# Binding a helix and strand of an Exiguobacterium CxxH/CxxC protein

The site on this BA_5709-family CxxH/CxxC protein from Exiguobacterium posed a problem of mixed chemistry. Nonpolar side chains lay among acids and lysines across a helix, a strand and nearby loops, so a binder had to cover oily surface without stranding charges away from water.

Target sequence: MKKRRRFFFKEEKAVEKKVCKEHVEIALDIIVDETGEYPLLEELSTSGQVKCEFCDADATYVVSSKK

Starting 94-residue minibinder: SLKVLVFFDFEKGGKTKRAFATLIAPKNLPEALLQFNFKAGNFEIPFEKPVSKEEAKRIANLDAEQLIKLFSEQIERIKKAGFKLIDIEVERFR

All structures here were computed, and each change in binding is a model's estimate for that variant's interface, with nothing measured. Swaps were always made in the binder, on the best design so far, called the parent sequence.

## Around the target's Tyr38

The first variant combined Pro26Phe, Leu33Asn and Lys57Glu, and predicted binding was unchanged. Phe26 kept the proline's contacts with the target's Val32 and Tyr38 and added a backbone hydrogen bond to Tyr38. Asn33 still lay against that tyrosine, while helix position 57 had no steady partner before or after.

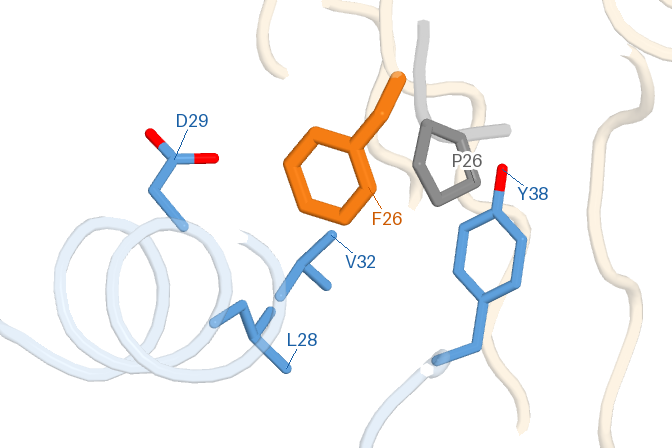
Pro26Phe near the target's Val32 and Tyr38, with the old side chain gray, the new one orange and target residues blue. These views use one predicted model apiece and draw its polar contacts as dashes; only those that persist from model to model count as bonds in the text.

Thr22Tyr, in the binder's second strand, also made little predicted difference. The tyrosine touched the target's Leu41, as the threonine had, and hydrogen-bonded to its backbone. Elsewhere, the binder's Glu89 lost its salt bridge to the target's Lys21.

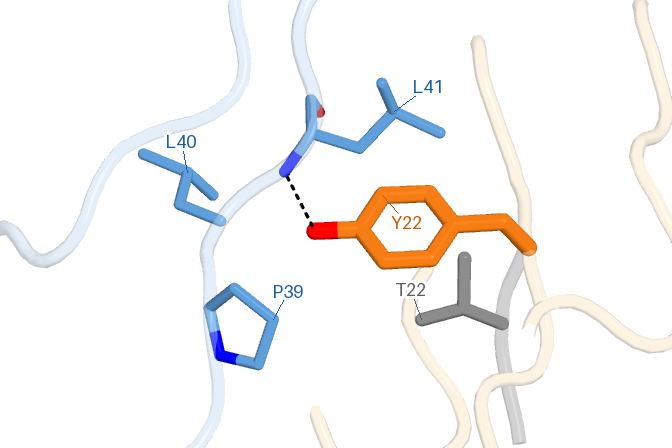
Thr22Tyr beside the target's Pro39, Leu40 and Leu41.

With Leu33Val, the modelled interface held level. The shorter side chain still reached the target's Tyr38 from the third strand, suggesting that leucine's extra length contributed little. The original design remained the parent sequence.

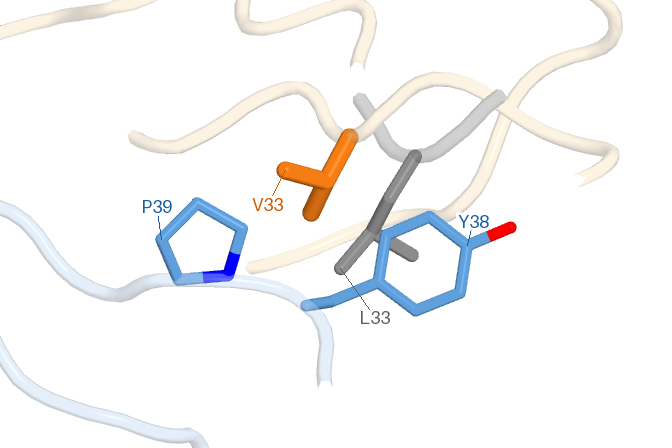
Leu33Val with the target's Tyr38 and Pro39.

Pro50Phe was predicted to improve binding. The proline, in the fourth strand, had made no lasting contact, whereas the phenylalanine rested against the target's Tyr38 and Lys66. An aromatic ring suits both another ring and a lysine's hydrocarbon stem, which probably explained the gain. The binder's Leu5 and Phe7 also picked up the target's Val24 and Lys21, respectively, and Phe50 was carried forward.

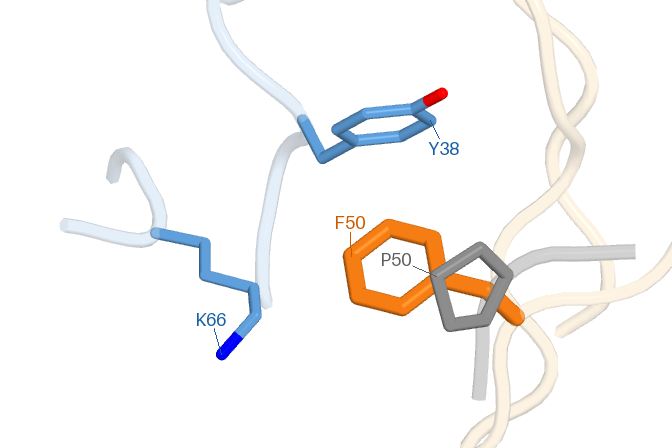
Pro50Phe with the target's Tyr38 and Lys66.

## Opposite the target's Lys21

Phe7Ile was expected to hurt binding. In the first strand, the phenylalanine had spanned the target's Lys21 and Tyr61, but isoleucine only grazed Tyr61. The binder shifted, and its Lys3 lost hold of the target's Glu25 and Leu28. The ring's reach apparently helped to seat the strand.

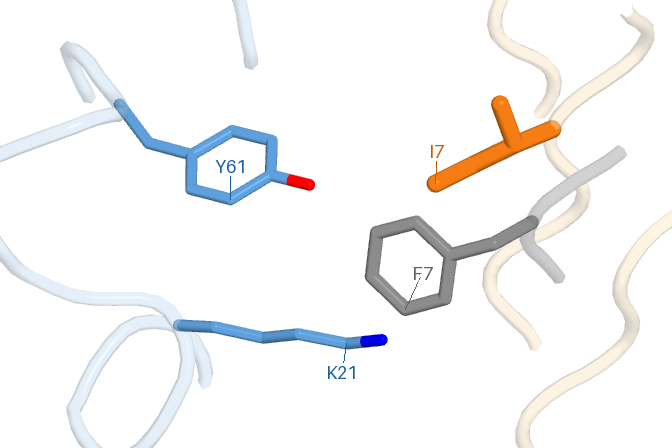
Phe7Ile near the target's Lys21 and Tyr61.

Glu91Ala left predicted binding about where it was. Alanine gave up the fifth strand's salt bridge from this position to the target's Lys21, perhaps cheaply because the binder's Glu89 also paired with that lysine. Neither swap was kept.

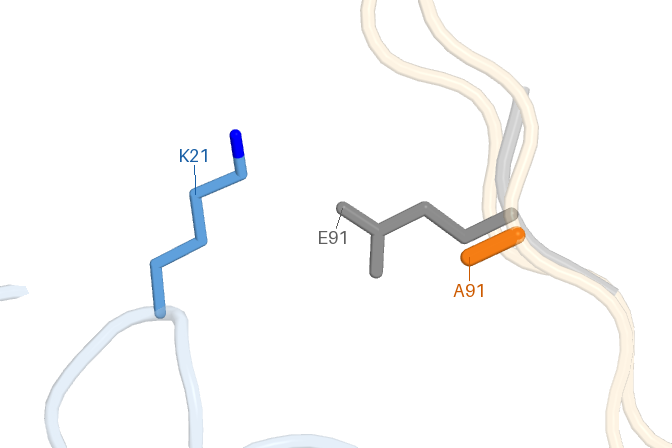
Glu91Ala opposite the target's Lys21.

## Across the target's helix and strand

When Thr22Leu, Ala40Pro and Phe43Leu came together, the modelled interface improved. Position 22 traded the target's Leu41 for Leu28 on the helix, a natural nonpolar partner for leucine, while the binder's Ile24 let go of Leu28. Loop positions 40 and 43 had no steady target contacts in either form. They might still have affected the binder's shape, so no single swap could take the credit. All three entered the parent sequence.

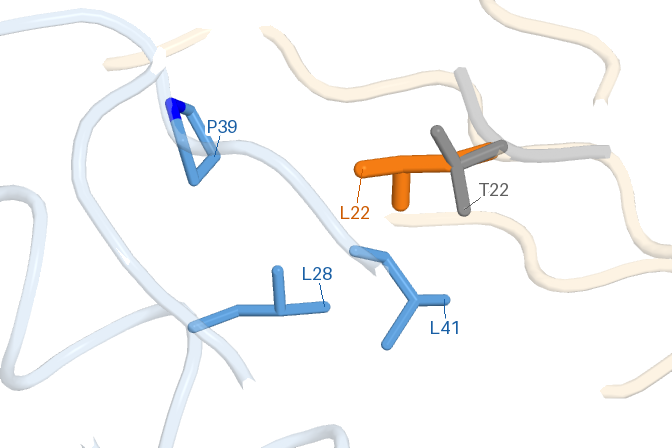
Thr22Leu among the target's Leu28, Pro39 and Leu41.

Predicted binding was reduced by Pro26Ser, Leu33Asn and Phe50Tyr together. Serine scarcely reached the target's Val32 and lost the proline's contact with Tyr38, although Asn33 and Tyr50 both stayed against that ring. Lost nonpolar cover at position 26 was a plausible cause, but the swaps were not separated.

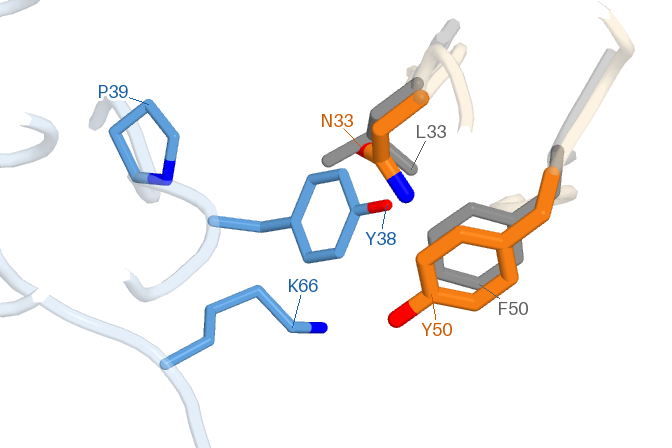
Leu33Asn and Phe50Tyr with the target's Tyr38, Pro39 and Lys66.

Lys3Phe was predicted to impair binding severely. This first-strand lysine had formed salt bridges with the target's Glu25 and Asp29 while lying along Glu25 and Leu28. Phenylalanine retained only Leu28, suggesting that the acidic face of the helix needed a positive partner.

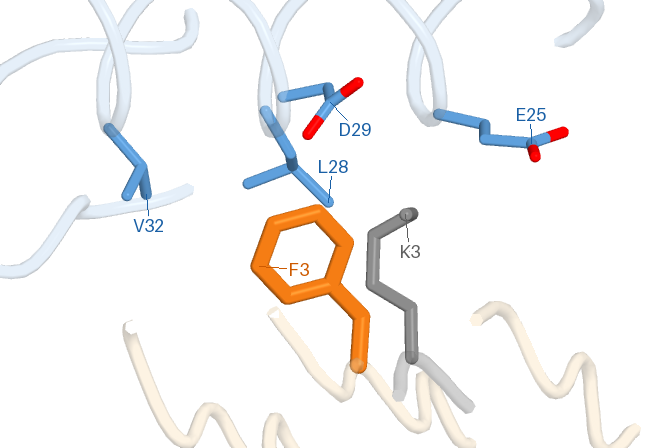
Lys3Phe facing the target's Glu25, Leu28, Asp29 and Val32.

With Phe7Glu, Leu22His and Glu89Leu, the modelled interface deteriorated sharply. Glu7 lost the ring's contacts with the target's Lys21 and Tyr61, and Leu89 could not pair with Lys21. His22 left the target's Leu28 for Leu41 and a hydrogen bond to Glu43. The binder also moved, pulling its Lys3 off the target's Glu25, so the blame could not be apportioned.

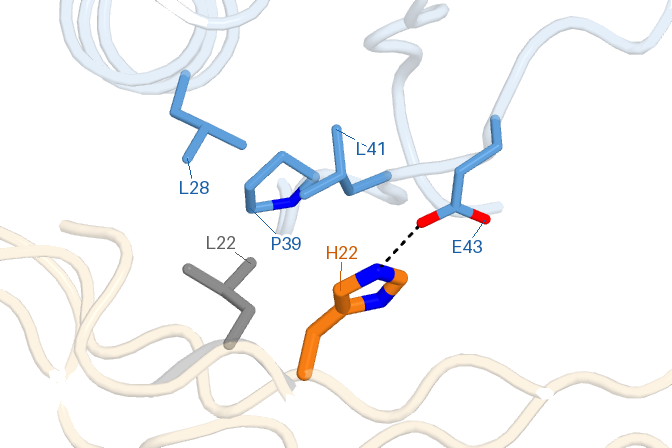
Leu22His with the target's Leu28, Pro39, Leu41 and Glu43.

Leu22Asp alone greatly reduced predicted binding. Aspartate lost the target's Leu28 and only brushed Leu41, and the binder slid into a different position. A carboxylate is costly to strip of water, and these leucines probably offered nothing in return.

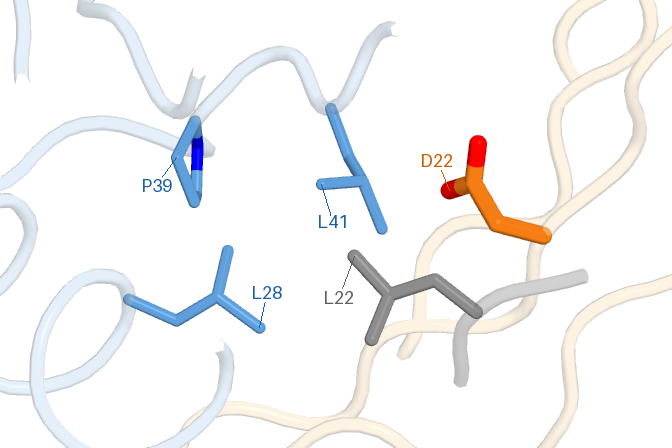
Leu22Asp near the target's Leu28, Pro39 and Leu41.

The variant with Leu22Glu, Glu48Asp and Glu89Lys was expected to hurt binding badly. Glu22 gave up the target's Leu28 and hardly met Pro39 or Leu41, echoing the aspartate. The shorter Asp48 lost a salt bridge to the target's Lys66, and the charge reversal at 89 removed one to Lys21. Any of these could have contributed. The parent sequence kept Leu22.

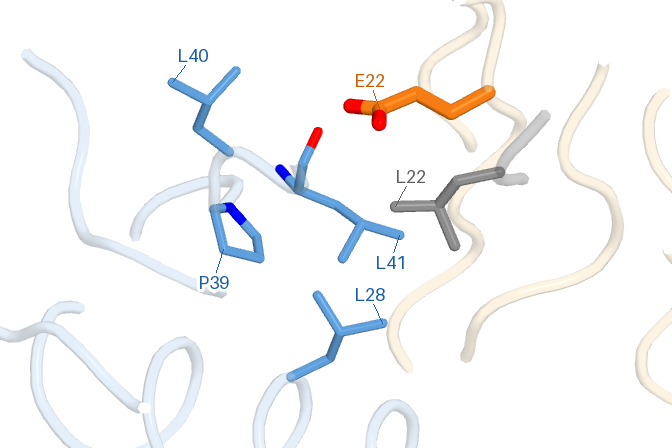
Leu22Glu beside the target's Leu28, Pro39, Leu40 and Leu41.

## Along the target's loop and strand

Glu31Tyr, Ala32Val and Phe93Tyr were together predicted to impair binding. Tyr31 preserved a backbone hydrogen bond to the target's Tyr38, Val32 lost the alanine's faint touch on that residue, and Tyr93 stayed against the target's Glu25. These small contact changes did not explain the decline, and the variant was dropped.

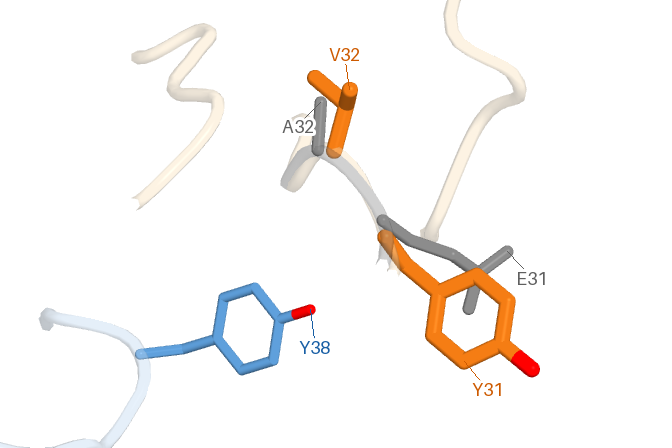
Glu31Tyr and Ala32Val near the target's Tyr38.

Under Gln35Tyr, Phe50Glu and Glu89Phe, predicted binding fell steeply. Tyr35 turned the glutamine's glancing contacts into packing with the target's Leu40 and a hydrogen bond to the Leu41 backbone. However, Glu50 all but lost the target's Tyr38, and Phe89 forfeited the salt bridge to Lys21. The drop was consistent with a useful ring at 50, without isolating it.

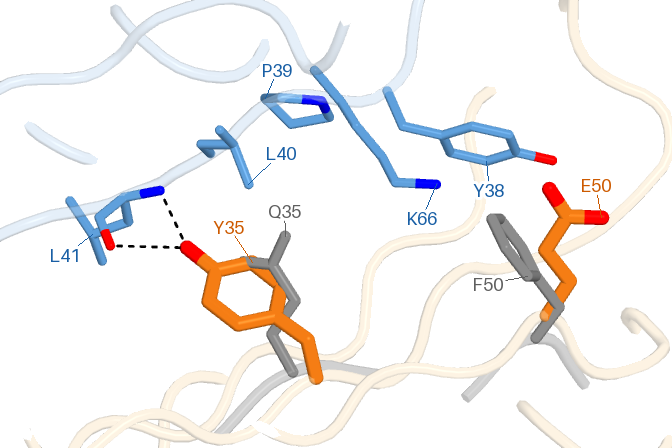
Gln35Tyr and Phe50Glu with the target's Tyr38, Pro39, Leu40, Leu41 and Lys66.

Phe20Ile was expected to help binding. In the second strand, isoleucine kept the phenylalanine's contacts with the target's Leu41, Glu42 and Tyr61 and added Glu43. The binder's Arg18 gained a hydrogen bond to the target's Tyr61, its Asn37 bonded to the Leu41 backbone, and its Gln35 settled against Leu40. A compact, branched side chain may have let the strands fit together more closely. This became the parent sequence.

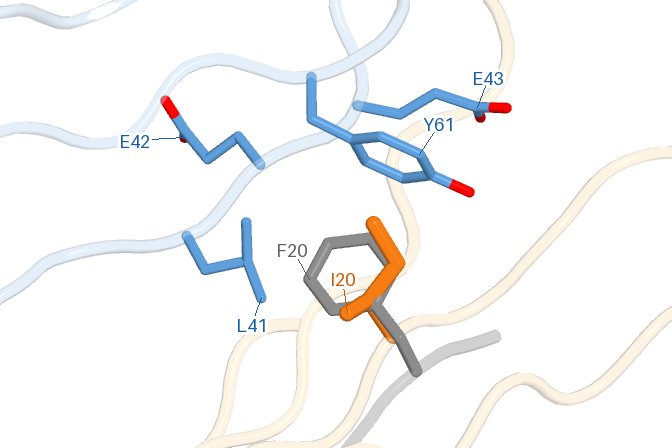
Phe20Ile against the target's Leu41, Glu42, Glu43 and Tyr61.

Ile24Tyr brought no clear change in predicted binding. The tyrosine kept the isoleucine's contact with the target's Pro39, reached Leu28 and Val32, and hydrogen-bonded to Asp29 and the helix backbone. The binder's Lys3 meanwhile lost the target's Leu28, possibly offsetting those additions, and Ile24 stayed.

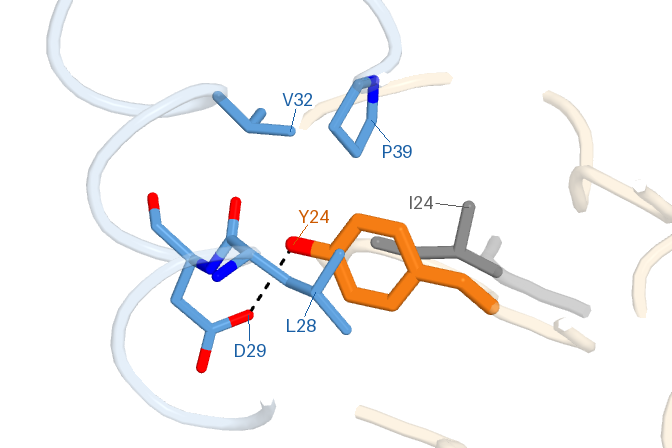
Ile24Tyr with the target's Leu28, Asp29, Val32 and Pro39.

## The interface as a whole

The best design carried Phe20Ile, Thr22Leu, Ala40Pro, Phe43Leu and Pro50Phe. Its interface was modelled with confidence, and predicted binding was greatly improved over the start.

Final sequence: SLKVLVFFDFEKGGKTKRAIALLIAPKNLPEALLQFNFKPGNLEIPFEKFVSKEEAKRIANLDAEQLIKLFSEQIERIKKAGFKLIDIEVERFR

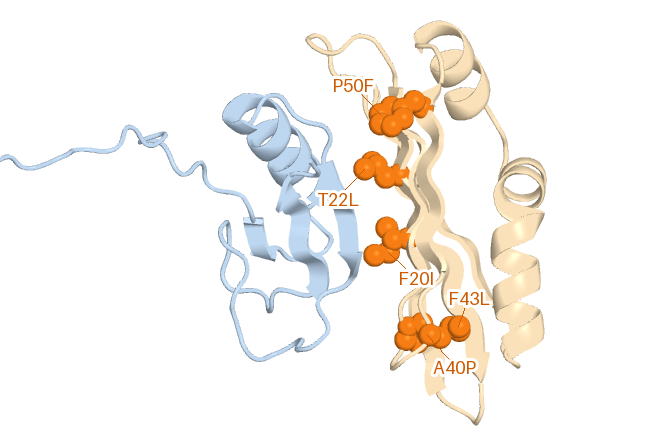
The final complex, with the target pale blue, the binder pale orange and side chains differing from the start as orange spheres.

The predictions favored a nonpolar center on the binder: a compact, branched residue at 20 against the target's strand, and an uncharged one at 22, where leucine finally touched the target's Leu28 and Leu41. Around it they favored phenylalanine at 7 for the target's Lys21 and Tyr61, phenylalanine at 50 for its Tyr38, and lysine at 3 for its Glu25 and Asp29. Binder positions 24, 33 and 91 tolerated the swaps tried, while the value of Glu48 and Glu89 was never isolated. The changes to avoid, on these predictions, were an acid at 22, loss of the charge at 3 and loss of the ring at 7, and extra hydrogen bonds did not reliably improve the modelled interface.